# A minibinder against an Arthrobacter transcriptional repressor

The target was a transcriptional repressor from Arthrobacter, possibly a single domain of it. The site spanned a helical face, neighbouring strands and the loops around them, and the binder had 63 residues.

Target sequence: MMRTTRRRTALMDLLTSSDRFQSAQELHTALARHGEPLALSTVYRALQHFVDSGDVHVFHAANGETLYRRCTRPDHHGHLICRLCGKTEELKAATVDIWSADLGRTLGFDEISPVTEIVGTCQDCAV

Starting binder: GPPGRQLTLREFVGSAQRFLAAAPDATPADRRAFLLVHLSFLPEEDRREARRRFRRLVEEAQR

A model of the two together, with the target as the first chain:
Amino acid sequence: MMRTTRRRTALMDLLTSSDRFQSAQELHTALARHGEPLALSTVYRALQHFVDSGDVHVFHAANGETLYRRCTRPDHHGHLICRLCGKTEELKAATVDIWSADLGRTLGFDEISPVTEIVGTCQDCAV
Amino acid sequence: GPPGRQLTLREFVGSAQRFLAAAPDATPADRRAFLLVHLSFLPEEDRREARRRFRRLVEEAQR
Repeated sequence: MMRTTRRRTALMDLLTSSDRFQSAQELHTALARHGEPLALSTVYRALQHFVDSGDVHVFHAANGETLYRRCTRPDHHGHLICRLCGKTEELKAATVDIWSADLGRTLGFDEISPVTEIVGTCQDCAV
Repeated sequence: GPPGRQLTLREFVGSAQRFLAAAPDATPADRRAFLLVHLSFLPEEDRREARRRFRRLVEEAQR
């Protein structure tokens, strides 16, 4: 219980220090490198807890990798993600808010809360 | 908030293959945690087949 909270803090700190989507394996290795080793099963359970709470987004890459990234802005933001390497750029919140609010008005929805992921291939991965 | 797109069964199998290759020392607890997390991303109708495929992949990796 209390030990789980400390371990979750170490994992969240690693997620916060990076702007890229990362696999559970990469995070597990990074935790060990930083002197905070966790069992891989504990890493998976902590990541799922963060996903369930909305603190972490999950992305399923085309190569089968499941990747995780901290939501640095929990309100009204989106991401542009490379399908091959997980490189991520944030979309401006105002642009997403304006477009999604207009869509809600047009289609008759209230309380719009956008979660936007745009997938492409970055120039480093495109040959 | 709402999830991204659901994992397909094909994507699940790829993810499982990568997990087993990257973590040859994975314990039964590690494998169970991987499985349960990834089942949560699959449509309900695919979960039984995903479990069967994962079991076969684990058996193959242990040969």

Structures and outcomes here were all computed, so each effect is a prediction and none was measured. Each variant was built on the parent, the best design up to that point.

## Across the two contact helices

Variant 1 combined Ser15Asp, Asp30Asn and Phe41Met. Binder Ser15 had hydrogen-bonded to target Gly64, Asp30 to target Ser41, and Phe41 had rested against target Val58 and His60. Should the binder carry these mutations, its affinity was predicted to fall sharply. The complex could not be modelled reliably, and with several anchors altered, no single cause emerged.

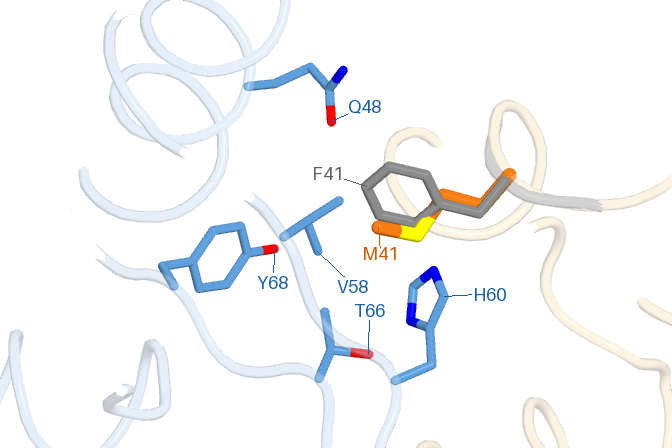
Phe41Met overlaid on the parent's pose near target Val58 and His60, with the old side chain gray, the new one orange and target residues blue. In every panel, a dashed line is a polar contact in that particular model; some don't hold up in repeat predictions, and the text doesn't count them.

Variant 2 carried Arg18Tyr, Phe34Trp and His38Ala. Binder Arg18 had formed a salt bridge with target Glu65, Phe34 had met target Tyr44, and His38 had hydrogen-bonded to target Thr66. Against the parent, it lost heavily on predicted affinity. No dependable placement was found, perhaps because tyrosine lacks the charge and alanine the hydrogen-bonding group.

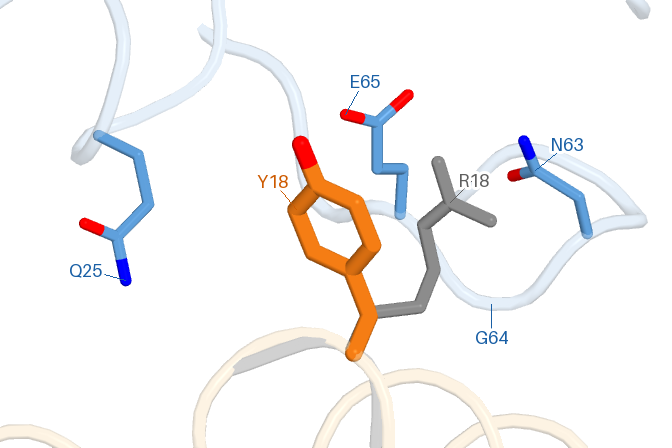
Arg18Tyr overlaid on the parent's pose near target Asn63, Gly64 and Glu65.

Variant 3 logged Phe41Tyr, at the contact with target Val58 and His60, plus Glu45Arg and Phe54Tyr, both away from the interface. Predicted affinity: worsened. Tyr41 hydrogen-bonded to target Gln48 and Tyr68, but the pose shifted and binder Pro2 left target Val115. Accommodating the hydroxyl may have cost more than it returned, though the other mutations could have contributed.

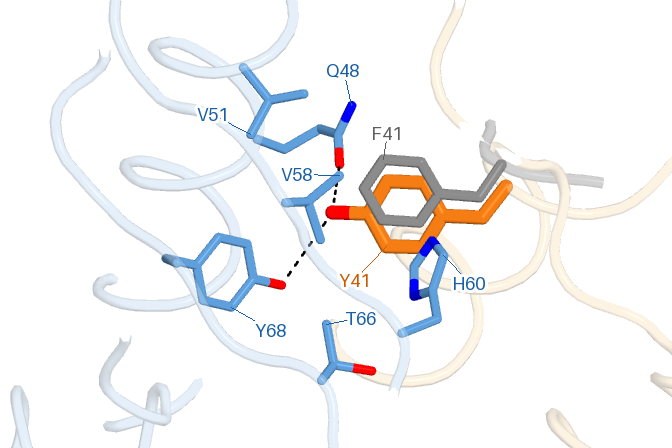
Phe41Tyr among target Gln48, Val58, His60 and Tyr68.

Variant 4 joined Gly14Asn, Ala23Gln and Phe34Trp. Binder Gly14 had only grazed target Gly64, Ala23 had grazed target Gln25 and Leu40, and Phe34 had lain against target Tyr44. With these mutations, affinity was expected to rise greatly, and this became the parent. Asn14 hydrogen-bonded to the backbone of target Ala62, Gln23 bonded to Gln25 and leaned on Leu40, and Trp34 stayed on Tyr44. Longer polar side chains and a broader ring plausibly filled unused space, although the credit could not be divided.

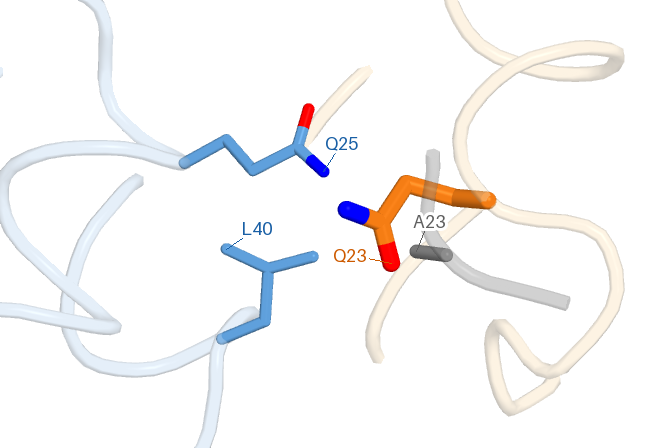
Ala23Gln beside target Gln25 and Leu40.

## The target's central loop and helical face

Variant 5 paired Arg18Tyr with Asp30Asn. Binder Arg18 had lain along target Asn63 to Glu65, while Asp30 had touched target Leu40 and bonded to the Ser41 backbone. It trailed the parent badly on computed affinity, and its pose was uncertain. Both mutations removed a charge, and asparagine may be a poorer partner than aspartate for a backbone NH.

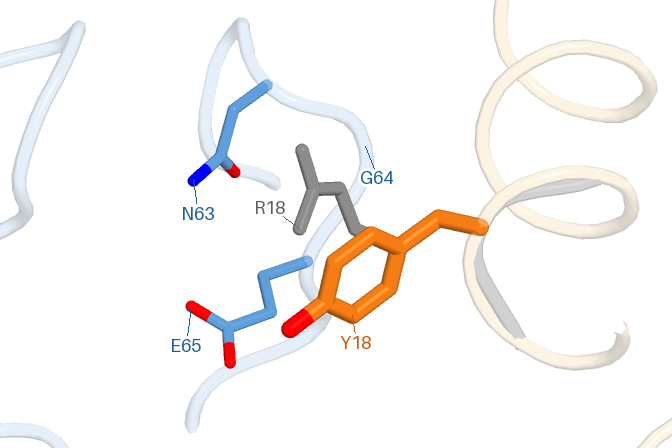
Arg18Tyr overlaid on the parent's pose beside target Asn63, Gly64 and Glu65.

Variant 6 logged Leu7Lys and Arg18Lys, where binder Leu7 had touched target His60 and Arg18 the Asn63 to Glu65 stretch. Modelled affinity: worsened. Lys7 hydrogen-bonded to target His60 and Thr66, and Lys18 kept arginine's neighbours, so the contacts did not explain the loss.

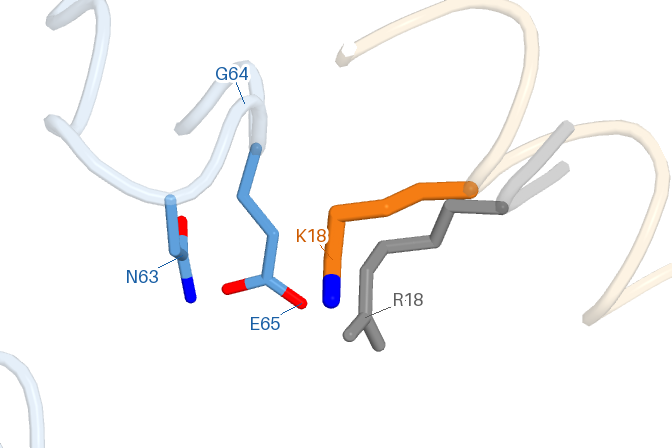
Arg18Lys beside target Asn63, Gly64 and Glu65.

Variant 7 introduced Ala29His and Trp34Tyr. Binder Ala29 had brushed target Ser41, and Trp34 had covered target Tyr44. Should the binder carry both, its affinity was predicted to fall. His29 still hardly reached Ser41, and Tyr34 remained on Tyr44, where its smaller ring perhaps buried less surface.

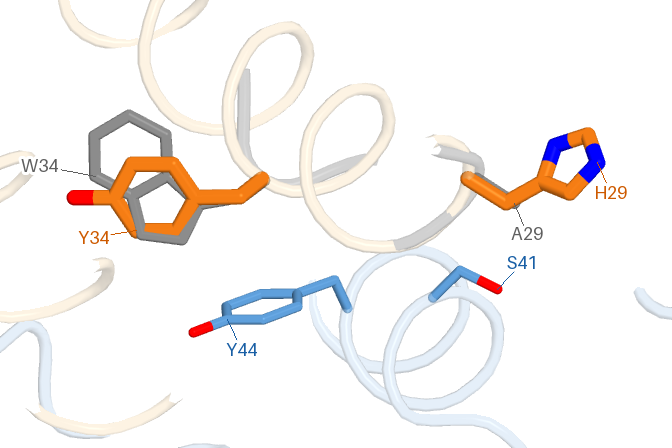
Trp34Tyr and Ala29His near target Ser41 and Tyr44.

## Around the target's Val58 and His60

Variant 8 combined Ser15Ala, Leu36Ile and Phe41Tyr. Binder Ser15 had bonded to the target Gly64 backbone, Leu36 had no lasting contact, and Phe41 had sat on target Val58 and His60. Against the parent, it lost on predicted affinity. Ala15 still touched Gly64 but, lacking a hydroxyl, gave up the hydrogen bond, while Tyr41 gained one to target Gln48.

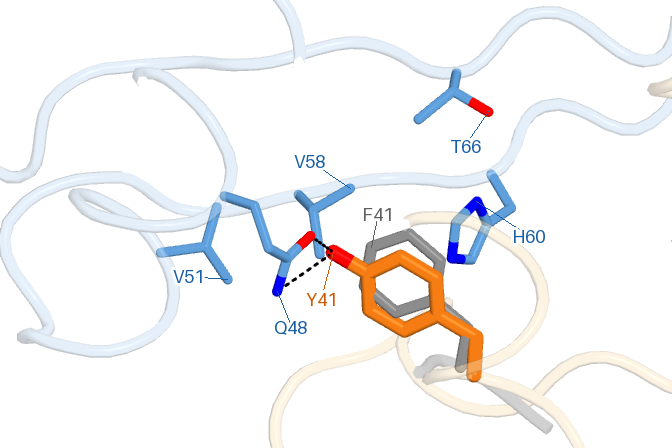
Phe41Tyr near target Gln48, Val58 and His60.

Variant 9 logged just Ser15Ala and Phe41Tyr, at those same Gly64 and Val58/His60 contacts. Expected affinity: worsened. The same exchange of hydrogen bonds appeared, so Leu36Ile was not needed for a loss. The missing serine hydroxyl, the added tyrosine hydroxyl or both could have been responsible.

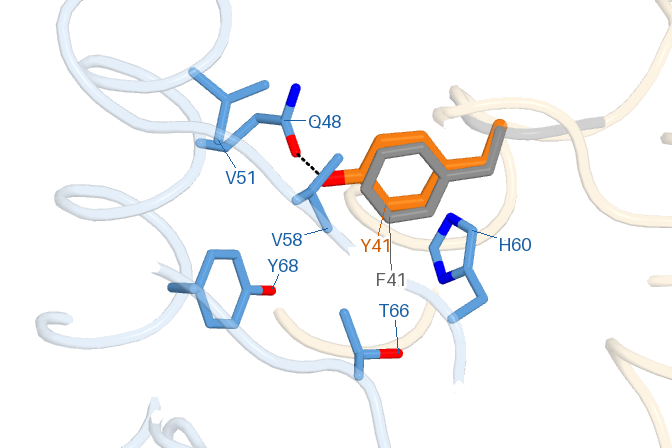
Phe41Tyr with target Gln48, Val58, His60 and Tyr68.

Variant 10 carried Arg5Ile and Phe41Leu. The backbone of binder Arg5 had hydrogen-bonded to target His60, which Phe41 had also touched, along with Val58. With this pair, affinity was predicted to drop steeply. Ile5 met target Val58 and Phe59 without that bond, and Leu41 only skimmed Val58 and Thr66. Leucine was probably too short to replace the flat ring.

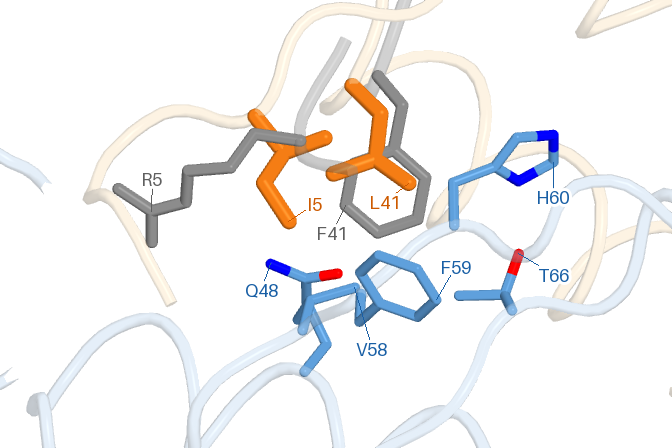
Arg5Ile and Phe41Leu near target Val58, Phe59, His60 and Thr66.

## The binder's N-terminal loop and helix contacts

Variant 11 made Gly4Asn and Gln23Arg. Binder Gly4 had lightly touched target Val58 to His60, and Gln23 had bonded to target Gln25 and rested on Leu40. It roughly tied the parent on computed affinity and was not carried forward. Asn4 met Val58, while Arg23 touched Gln25 and Leu40 without the hydrogen bond. Reach may have mattered more than that bond, unless the mutations offset each other.

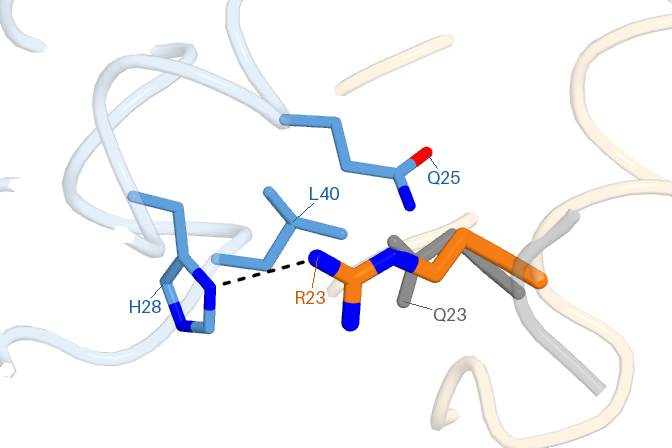
Gln23Arg near target Gln25, His28 and Leu40.

Variant 12 logged Leu7Glu and Phe41Tyr, replacing binder residues that had both leaned on target His60. Predicted affinity: much worsened. No trustworthy pose emerged. Earlier Tyr41 variants had kept one, which cast suspicion on the acid at position 7, alone or together with the tyrosine.

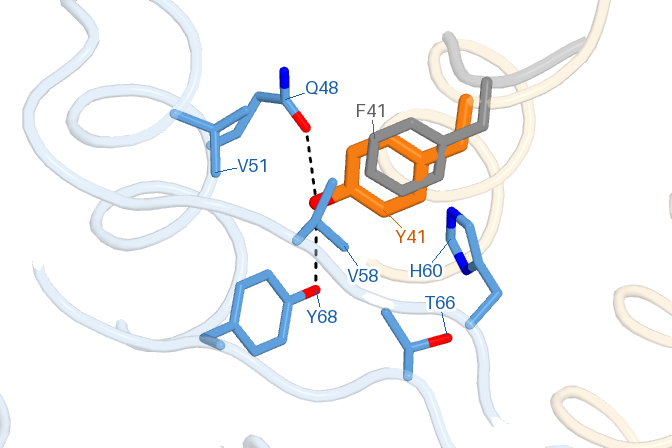
Phe41Tyr near target Gln48, Val58, His60 and Tyr68.

Variant 13 combined Ala22Tyr and Ala33Leu. Binder Ala22 had just reached target Gln25, and Ala33 had sat against target Ser41. Should the binder carry them, its affinity was expected to fall markedly. The binder could not be placed with confidence, possibly because leucine crowded the target helix, though the bulky tyrosine was also a candidate.

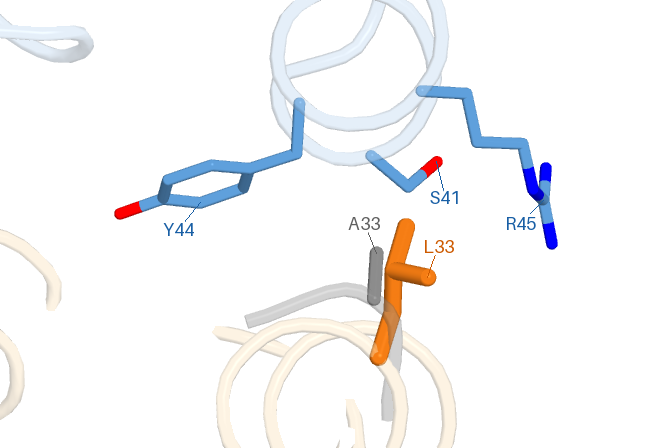
Ala33Leu beside target Ser41, Tyr44 and Arg45.

Variant 14 carried Pro3Val and Val37Ile. Binder Pro3 had scarcely met target Glu117, and Val37 had contacted target Tyr44 and Gln48. Against the parent, it won on predicted affinity and took its place. Val3 nestled among target Phe21, His57, Phe59 and Glu117, with a backbone hydrogen bond to Glu117. Binder Gly4 paired with the target Val58 backbone, and Ile37 reached target Leu47, Gln48 and Tyr68. Valine favors an extended backbone and has the NH that proline lacks, which may have settled the loop along the strand. Isoleucine's extra carbon may also have helped.

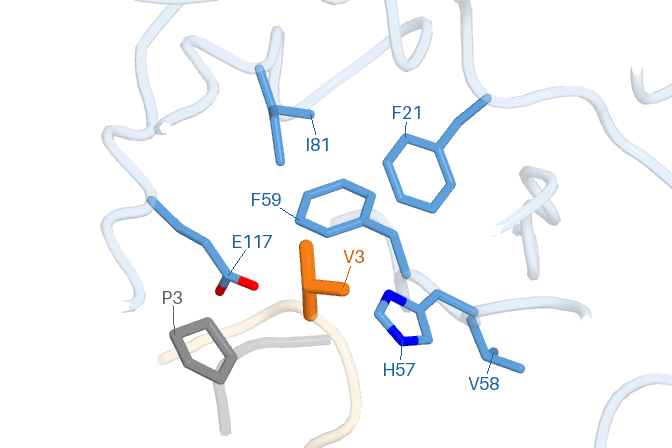
Pro3Val near target Phe21, His57, Phe59 and Glu117, with the old binder overlaid on the new pose.

## The target's strands and flanking contacts

Variant 15 logged Arg18Glu and Phe41Tyr. Binder Arg18 had made a salt bridge with target Glu65, and Phe41 had lain on target Val58 and His60. Computed affinity: much worsened. Glu18 put a negative charge beside Glu65, a likely repulsion. Tyr41 bonded to target Tyr68, while binder Val3 lost target Phe21 and His57.

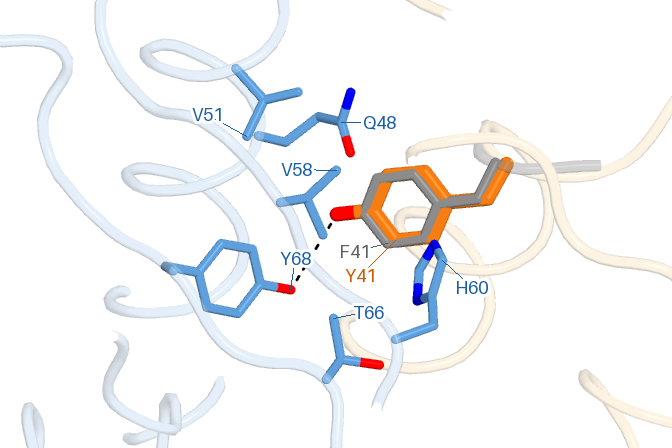
Phe41Tyr amid target Val58, His60 and Tyr68.

Variant 16 paired Gly1Glu with Phe41Leu. Binder Gly1 had grazed target Glu117, and Phe41 had covered target Val58 and His60. With both mutations, affinity was predicted to fall a long way. Glu1 found no stable partner, Leu41 hardly reached Val58, and binder Val3 lost its packing against Glu117. Leucine again seemed to underfill its site, and Glu117 may have repelled the new acid.

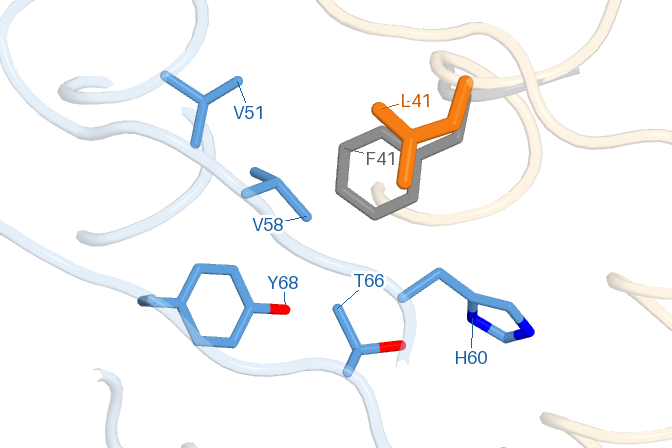
Phe41Leu near target Val58, His60 and Thr66.

Variant 17 combined Val3Phe, Leu7Pro and Asp30Asn. Binder Val3 had occupied the patch around target Phe59, Leu7 had touched target His60, and Asp30 had bonded to the target Ser41 backbone. It lost heavily to the parent on modelled affinity and gave no reliable pose. Crowding, a constrained loop or the lost charge could each have contributed.

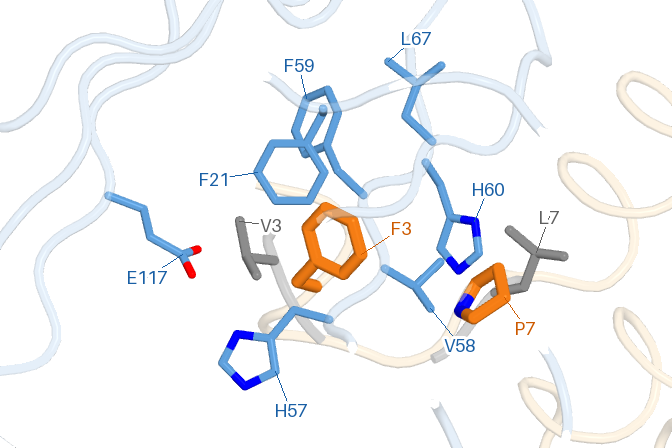
Val3Phe and Leu7Pro overlaid on the parent's pose near target Phe21, His57, Phe59, His60 and Glu117.

## What the target wants

The best design was variant 14, carrying Gly14Asn, Ala23Gln, Phe34Trp, Pro3Val and Val37Ile. It had a confidently modelled interface and far better predicted affinity than the start.

Final binder: GPVGRQLTLREFVNSAQRFLAAQPDATPADRRAWLLIHLSFLPEEDRREARRRFRRLVEEAQR

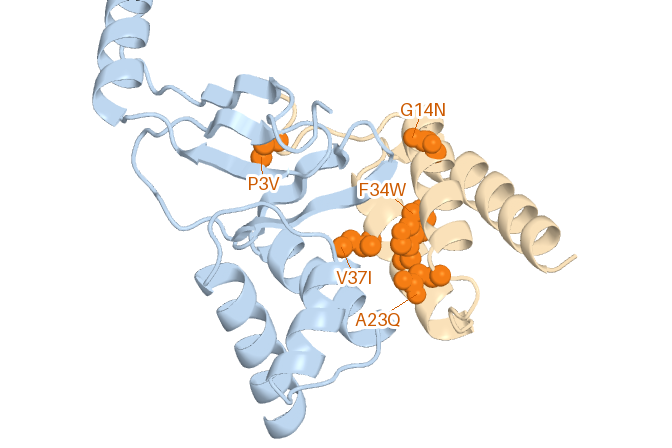
The final complex, with the target pale blue, the binder pale orange and side chains differing from the start as orange spheres.

Mutations always came in groups, so each preference remains an inference. The predictions favored a nonpolar core: binder Phe41 on target Val58 and His60, Trp34 and Phe19 on Tyr44, and Ile37 against Leu47 and Tyr68. Along the target's strands, they favored a compact, branched Val3 near Phe59, backbone pairing from Gly4, and Leu7 on His60.

Around that core, they favored keeping binder Arg18 opposite target Glu65, the Ser15 hydroxyl at Gly64, Asp30 at the Ser41 backbone and His38 at Thr66. Position 23 suited a long polar side chain reaching target Leu40, and position 33 appeared to need a small one.

They disfavored variants with acids at binder positions 1, 7 or 18, tyrosine at 18, asparagine at 30, or replacements for Phe41. Tyrosine at 41 repeatedly added hydrogen bonds, yet every variant containing it had lower predicted affinity than its parent.